The starting design was a 116-residue nanobody directed at a plasmid stabilization system protein from Cyanophyceae. Every structure here was modelled, and whether a change strengthened, weakened or preserved binding was decided by computation rather than measurement.

Target: MAKNIVFTPEAEDDSDQGYFWYESKKIGLGREFLTAVDACLQRISRNPRIYQTIYKDYRRAVVRRFPYSILYEETTTEVIVYAVFNSRQDPDKWRDRLQ

Starting nanobody: QVQLVESGGGLVRTGGSLRLSCAASGSDLDEMYEKWYRQAPGLQREWIATIFPSFLVGYASSVEGRFTGSRENEETVYLYLNNLEPEDTAVYYCEVRVQPDPEYYWGQGTQVTVSS

Predicted complex (target, then binder):
Amino acid sequence: MAKNIVFTPEAEDDSDQGYFWYESKKIGLGREFLTAVDACLQRISRNPRIYQTIYKDYRRAVVRRFPYSILYEETTTEVIVYAVFNSRQDPDKWRDRLQ
Amino acid sequence: QVQLVESGGGLVRTGGSLRLSCAASGSDLDEMYEKWYRQAPGLQREWIATIFPSFLVGYASSVEGRFTGSRENEETVYLYLNNLEPEDTAVYYCEVRVQPDPEYYWGQGTQVTVSS
């Protein structure tokens, strides 16, 4: 039942940047960040409609324990992740990425 | 230190399939986080898949539906390449991140060649 997860190149880069930023704050914190992102993606994959749309068909999932969110869209065959962004410091990062 | 060996590449015809593997060895390999990249001659390295600790896989759109990532255990991951096309010809690399080292670990890569 879980749908495949596709990342845009920008979203994959977001995840990398978050990892390195947290790892630079404390050894191991980057791993905790990726684990939280992983858990969020699992929830989205199992039930893409669990989070409300915030703009058109795009939805925002909350990453637990970190001030991050995942912006995504469900298509017929997959979930497309457009952004993994700090929702407190950069809440509109995703807007330039949408069509 | 972590050592990586990618394997499973080879020559196949268009429409063929291969299974690539990435075997890691080292002193601390718990909950490794793996990415697959490929690099064709004269081109920049292209990210194609990320395998998360839960074994969830995120794909680049260029390979979604044709490639499937999986983890056998803490030390070994696979990338199944199906419906291969000449454009998939590249050296395929596994990249691993391991605590507490902030650097990436790479193998030497495995060549995939798809003939028409």

Residues are numbered sequentially along each chain, not by an antibody scheme. The binder's CDR2 lay against both strand and helix: its Tyr59 paired backbone to backbone with target Ile5 and Phe7, while its Phe52, Ser54 and Leu56 met the helix carrying target Asp38, Leu41 and Gln42. CDR1 formed salt bridges with target Glu12, Asp16 and Arg31, and CDR3 covered target Tyr19 and Phe20.

## Variant 1: P53Q and Y59V

Consider P53Q and Y59V, both in CDR2. Pro53 had grazed target Arg31 and Asp38, and Tyr59 had paired with the target's strand. Predicted affinity fell far below that of the starting design. No reliable pose emerged, so the contacts offered no explanation, though losing proline may have loosened the loop.

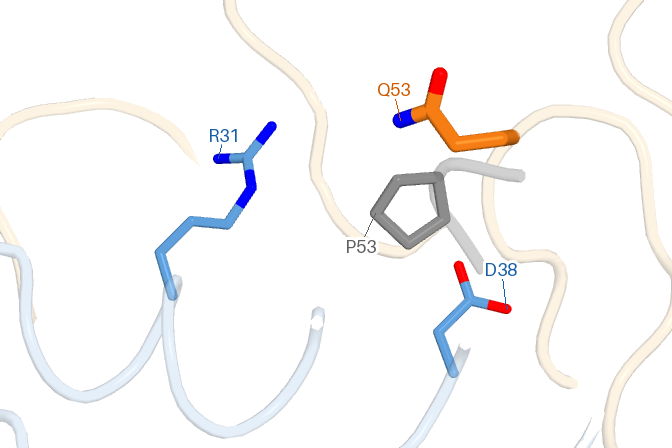
P53Q near target Arg31 and Asp38, overlaid on the earlier pose, with the old side chain gray, the new one orange and target residues blue. Each close-up shows one of several predicted models, with close polar atoms joined by dashes; the text counts only contacts that most of the models share.

## Variant 2: F52P and L56I

F52P replaced a ring resting on target Phe7, Asp38 and Leu41, and L56I altered a side chain touching target Ile5, Leu41 and Gln42. This variant showed much poorer predicted binding, and it could not be placed with confidence. Proline removes the aromatic surface and constrains the backbone, which was a plausible cause, but isoleucine may have contributed.

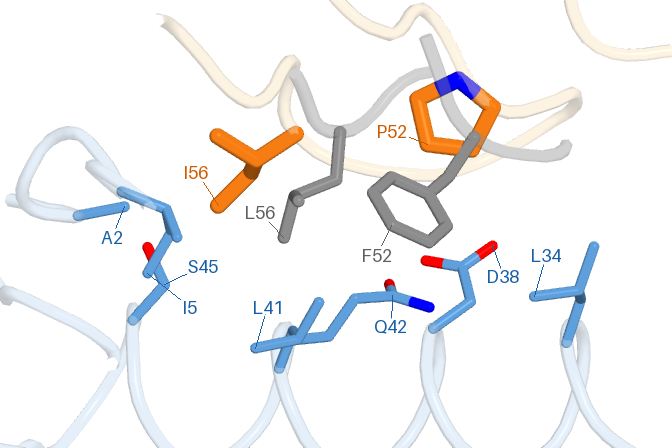
L56I and F52P overlaid on the earlier pose, near target Ile5, Leu34, Asp38, Leu41 and Gln42.

## Variant 3: L56A

L56A shortened the same leucine, which spanned from target Ile5 to Leu41 and Gln42. Set against the starting design, it was predicted to underperform. Ala56 only brushed target Asp38 and Gln42, suggesting that a methyl group was too short to fill the hydrophobic space between strand and helix.

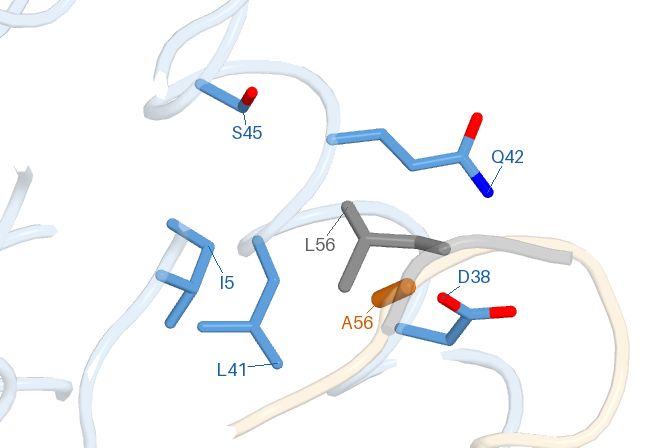
L56A with target Ile5, Asp38, Leu41 and Gln42.

## Variant 4: F52W and R97I

F52W enlarged the ring on target Phe7, Asp38 and Leu41. R97I removed a CDR3 arginine that formed a salt bridge with target Asp16 and lay against Tyr19 and Phe20. With both included, the binder was expected to outbind the starting design, and it became the best design so far.

Trp52 kept the old contacts and also reached target Ser15, Leu34 and Val37, apparently filling a largely hydrophobic pocket more completely. Ile97 gave up the salt bridge but stayed on both target rings, and binder Gln99 gained hydrogen bonds to target Tyr19 and Glu23. Either change could have driven the gain, and both were carried forward.

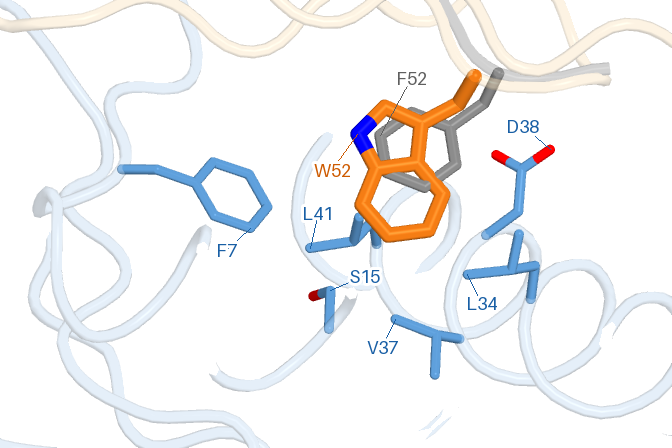
F52W among target Phe7, Ser15, Leu34, Val37, Asp38 and Leu41.

## Variant 5: Y104P

Y104P changed a CDR3 tyrosine that now hydrogen-bonded to target Asp16 and leaned on Phe20. The variant's computed affinity was far lower than that of the best design so far. Pro104 hardly reached target Phe20 and had no hydroxyl to offer Asp16. It may also have distorted the base of the loop.

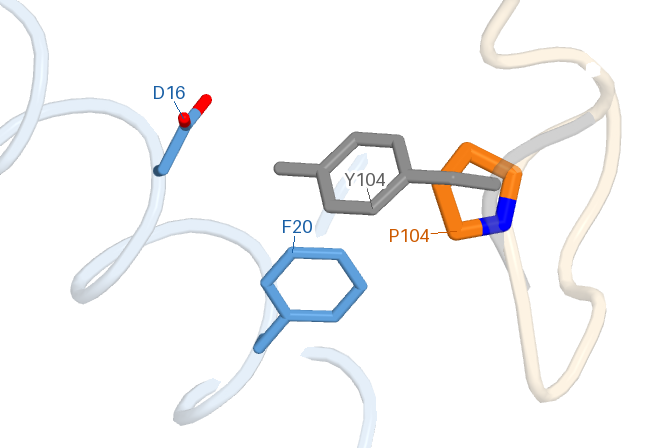
Y104P with target Asp16 and Phe20.

## Variant 6: Y33V and S54Q

In CDR1, Tyr33 had rested on target Leu34. In CDR2, Ser54 had hydrogen-bonded to target Asp38 and touched Gln42. Applied to this binder, Y33V and S54Q were predicted to be highly detrimental. The modelling gave no dependable pose, leaving it unclear whether the lost ring or the longer polar side chain mattered more.

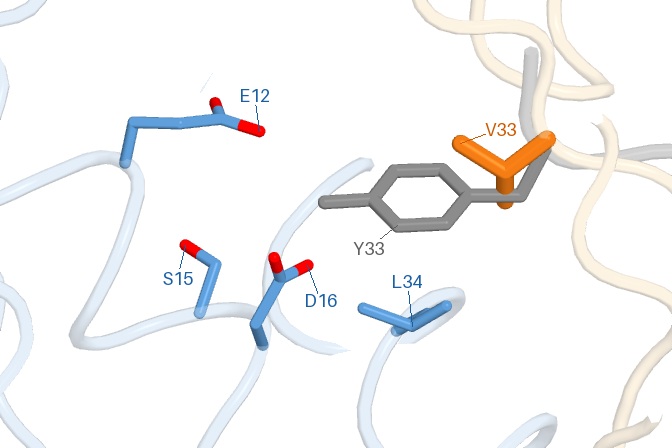
Y33V overlaid on the earlier pose, near target Glu12, Ser15, Asp16 and Leu34.

## Variant 7: G58A and Y104D

Next came G58A, at a CDR2 glycine skimming target Ile5 and Phe7, and Y104D, at the tyrosine touching target Asp16 and Phe20. Relative to the best design so far, predicted affinity was lowered. Ala58 settled against both strand residues, but Asp104 lost the hydrogen bond and most of the contact with target Phe20. As with proline, the missing tyrosine was a likely cause, perhaps compounded by a negative charge near target Asp16.

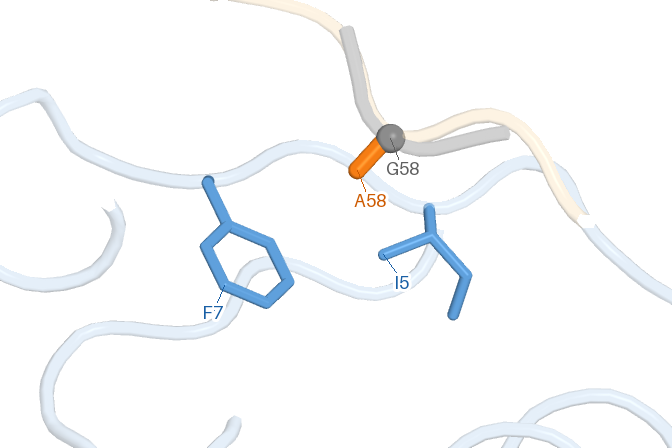
G58A with target Ile5 and Phe7.

## Variant 8: M32L and F55G

M32L in CDR1 and F55G in CDR2 replaced residues that had no consistent contact with the target. The variant showed better predicted binding and became the best design so far, with both changes retained.

Leu32 lay against target Tyr19 and Arg31, and binder Asp30 gained a backbone hydrogen bond to that arginine, although binder Gln99 lost its hydrogen bonds. Gly55 still made no lasting contact. Leucine may have added useful packing, or glycine may have eased the CDR2 turn.

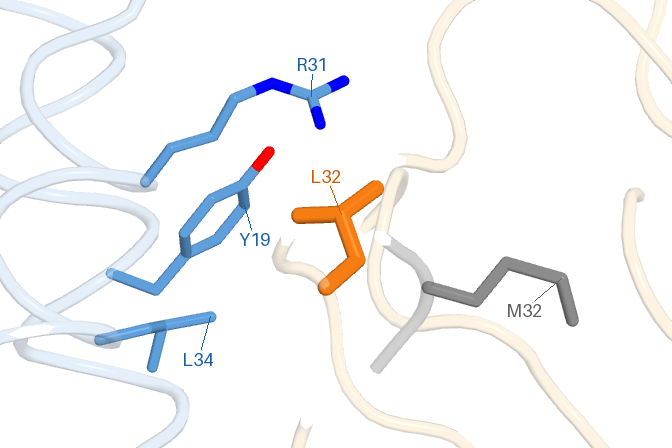
M32L with target Tyr19, Arg31 and Leu34.

## Variant 9: L29W and S54H

L29W enlarged a CDR1 residue that just reached target Arg31, and S54H replaced the serine beside target Asp38 and Gln42. In the predictions, the pair fell far short of the best design so far. Trp29 found no stable partner. His54 touched target Asp38 and kept a backbone hydrogen bond to it, but lost the side-chain bond and the Gln42 contact. A rigid polar ring may have fitted poorly there, though the tryptophan could also have been responsible.

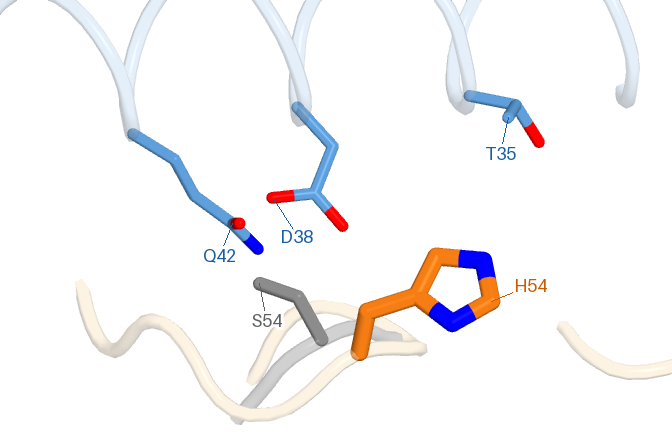
S54H with target Thr35, Asp38 and Gln42.

## Variant 10: V57I

V57I added one carbon to a CDR2 residue that barely met target Ile5. With this change, the binder was expected to underperform the best design so far. Ile57 made the same faint contact, while over in CDR1 the contacts with target Arg31 rearranged. Nothing local explained the loss.

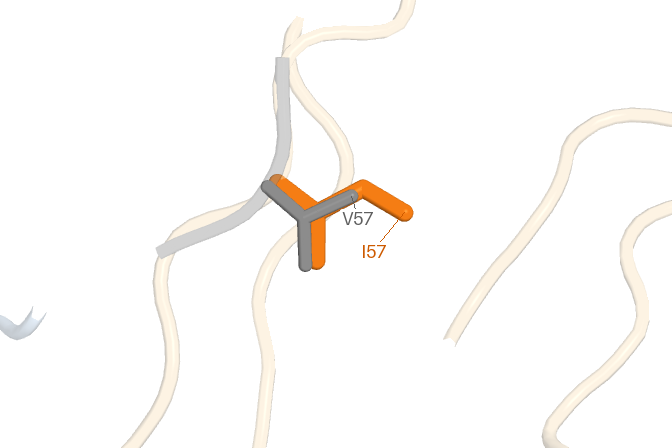
V57I, with no target residue close enough to be drawn.

## Variant 11: D28T and Q99S

D28T removed a CDR1 aspartate that held target Arg31 through a salt bridge and a backbone hydrogen bond. Q99S shortened a CDR3 residue that was now only grazing target Phe20. Modelled affinity appeared about the same, and neither change was kept. Thr28 lost steady contact and Ser99 brushed target Arg31. The salt bridge may have been dispensable, or offset by new contacts from binder Pro102 to target Glu23 and binder Tyr104 to target Asp16.

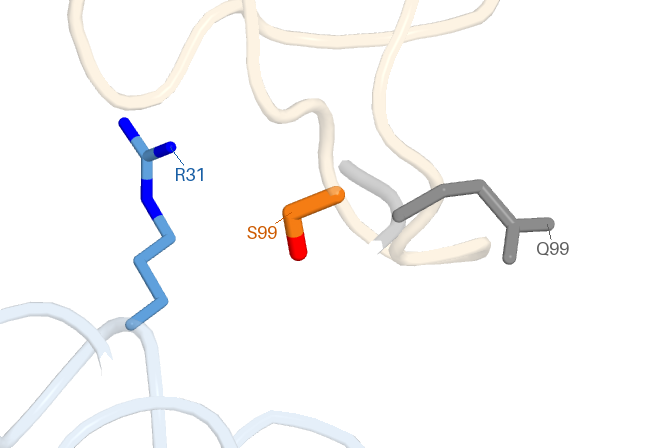
Q99S near target Arg31, with the old binder overlaid on the new pose.

## Variant 12: W52S

Trp52 had been nestled among target Phe7, Ser15, Leu34, Val37, Asp38 and Leu41. On its own, W52S was predicted to be severely harmful to binding. Ser52 kept only a faint touch on target Asp38, and binder Ser54 lost its backbone bond to that residue. The small polar side chain presumably left the pocket empty, good evidence that the large ring anchored the interface.

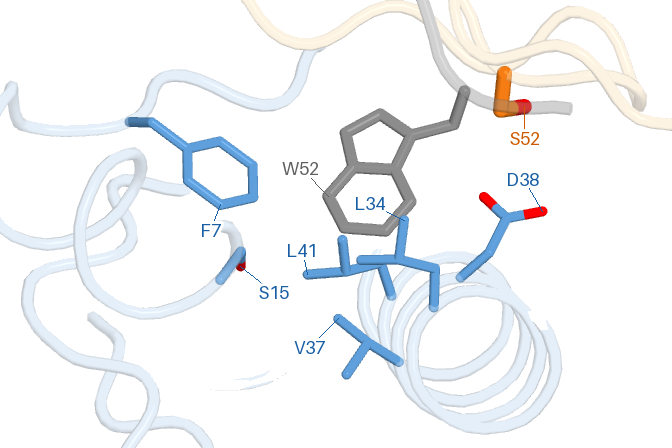
W52S among target Phe7, Ser15, Leu34, Val37, Asp38 and Leu41.

## Variant 13: E31I

Consider E31I, at a CDR1 glutamate that by now only skimmed target Arg31, Leu34 and Thr35. Predicted affinity was essentially neither raised nor lowered, and the change was not adopted. Ile31 barely reached target Arg31. With so little contact, the charge at this position seemed to matter little.

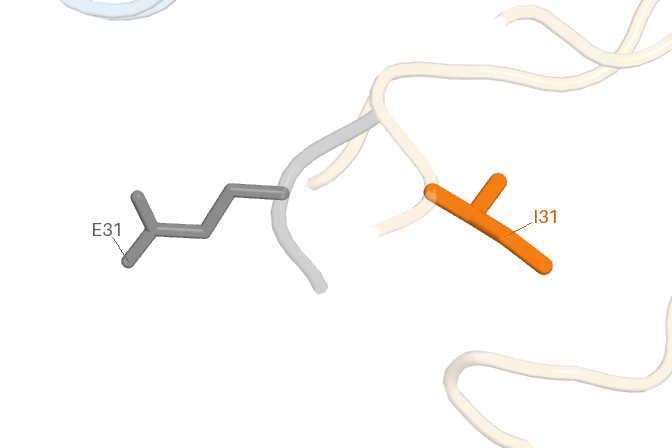
E31I, with the old binder overlaid on the new pose and no target residue close enough to be drawn.

## Variant 14: E31D and V57I

E31D shortened that lightly engaged glutamate, and V57I again enlarged the valine near target Ile5. This variant showed poorer computed binding. Asp31 had no persistent contact, and Ile57 still only grazed the strand. Since V57I alone had also lowered predicted binding, it could have accounted for this result.

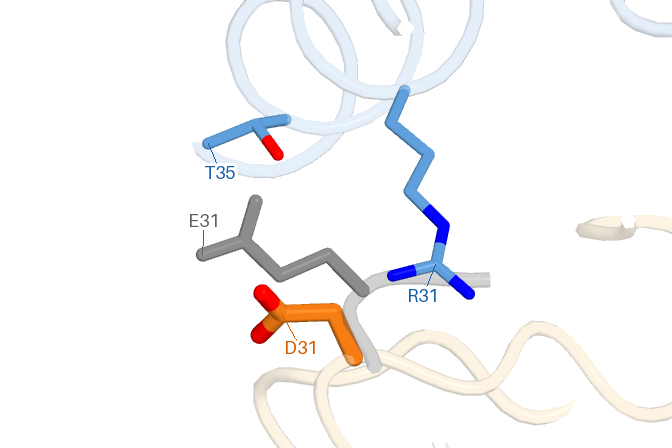
E31D with target Arg31 and Thr35.

## Variant 15: Y59V and I97W

Y59V changed the residue paired with target Ile5 and Phe7, and I97W the one resting on target Tyr19 and Phe20. Together they were predicted to trail the best design so far by a wide margin.

Val59 preserved the backbone pairing, and Trp97 kept both rings while adding target Asp16. However, the binder's framework residue Glu64 lost its hold on target Asn4. Tryptophan may have been too bulky, or Tyr59 may have supported the binder's shape, which would also fit variant 1.

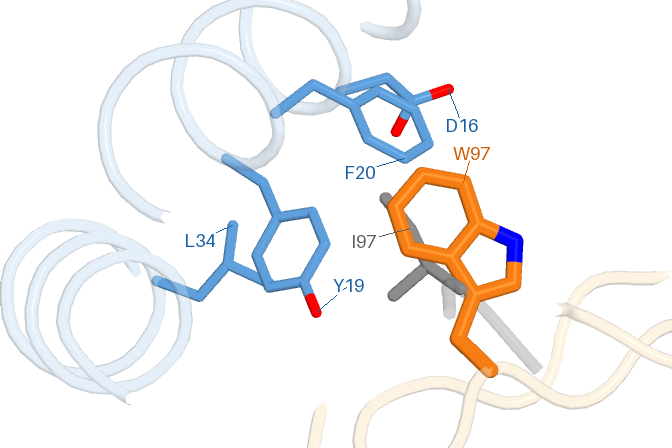
I97W with target Asp16, Tyr19, Phe20 and Leu34.

## Variant 16: Y33N and L56Y

Tyr33 now touched target Ser15 and Leu34 and hydrogen-bonded to Asp16, while Leu56 sat on target Ile5, Leu41 and Gln42. With Y33N and L56Y in place, the binder was expected to bind far more weakly. Asn33 retained only target Leu34. Tyr56 left target Ile5 and Leu41, lying against Gln42 and Ser45 instead. Asparagine was probably too short for its site and tyrosine too large for the leucine's niche, though their effects could not be separated.

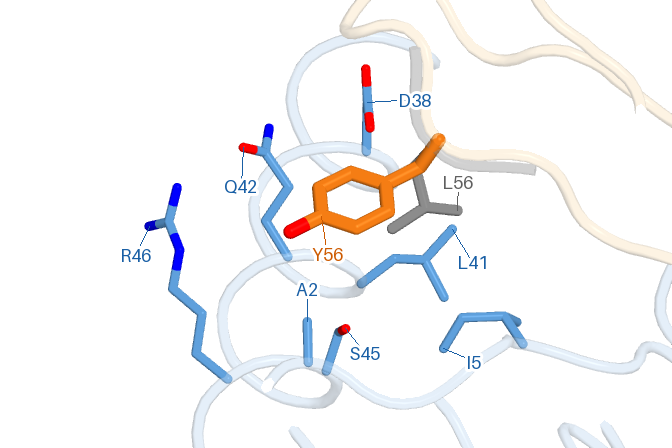
L56Y with target Ile5, Asp38, Leu41, Gln42 and Ser45.

## Variant 17: D28N and I97F

D28N neutralized the aspartate paired with target Arg31, and I97F put a ring in place of the isoleucine on target Tyr19 and Phe20. Computed affinity came out lower than that of the best design so far. Asn28 disengaged, binder Asp30 and Leu32 lost contacts with target Arg31, and Phe97 touched the same rings as before. Losing Asp28 had been tolerated in variant 11, so aromatic bulk at position 97 was the likelier cause.

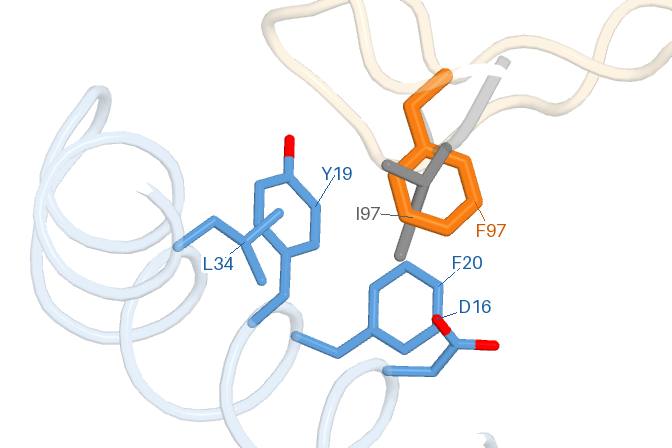
I97F with target Asp16, Tyr19, Phe20 and Leu34.

## Variant 18: S54L

S54L exchanged the serine that hydrogen-bonded to target Asp38 and touched Gln42 for a nonpolar residue. The change was predicted to benefit binding, and it was kept.

Leu54 lay along target Thr35, Asp38 and Ala39, with backbone hydrogen bonds to Asp38 and Gln42. Binder Glu31 also gained a hydrogen bond to target Tyr19, though it came close to the like-charged Glu23. Nonpolar packing on the helix apparently outweighed the lost hydroxyl, something the more polar glutamine and histidine may have been unable to supply.

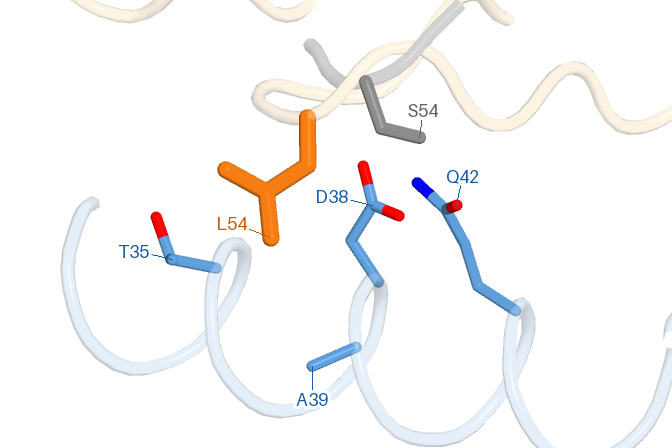
S54L with target Thr35, Asp38, Ala39 and Gln42.

## What the target wants from a binder

The best design overall was variant 18, carrying M32L, F52W, S54L, F55G and R97I. It had a confidently modelled interface and was predicted to bind far better than the starting design.

Final nanobody: QVQLVESGGGLVRTGGSLRLSCAASGSDLDELYEKWYRQAPGLQREWIATIWPLGLVGYASSVEGRFTGSRENEETVYLYLNNLEPEDTAVYYCEVIVQPDPEYYWGQGTQVTVSS

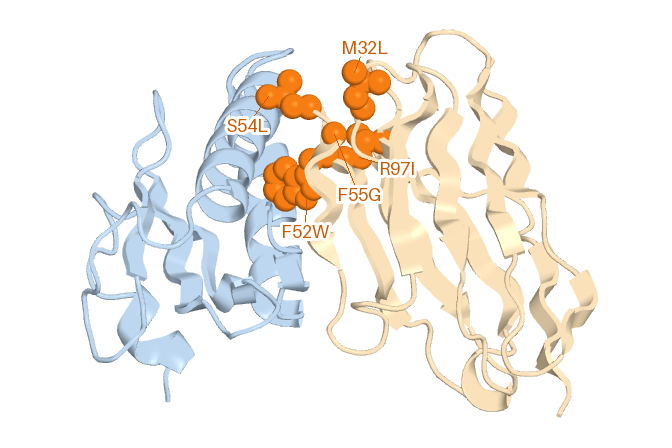
The whole final complex, with the target pale blue, the binder pale orange and side chains that differ from the start as orange spheres.

The predictions favored well-fitted hydrophobic side chains in CDR2: tryptophan at binder position 52 in the pocket around target Phe7, Leu34, Val37 and Leu41, leucine at 54 along the helix, and leucine at 56 between target Ile5 and Leu41. With less certainty, because they changed alongside other residues, they favored leucine at 32, glycine at 55 and isoleucine at 97, the last resting on target Tyr19 and Phe20.

They also favored keeping the binder's Tyr104 and probably Tyr33, whose rings packed on the target while hydrogen-bonding to its Asp16. Binder Tyr59 maintained the strand pairing, and binder Lys35, never varied, complemented the acidic target Glu12 and Asp16. The charges at binder positions 28 and 31 seemed negotiable.

By these predictions, the changes to avoid were shrinking binder position 52 or 56, putting proline at 104 or isoleucine at 57 and, more tentatively, placing aromatic rings at 56 or 97 or larger polar side chains at 54.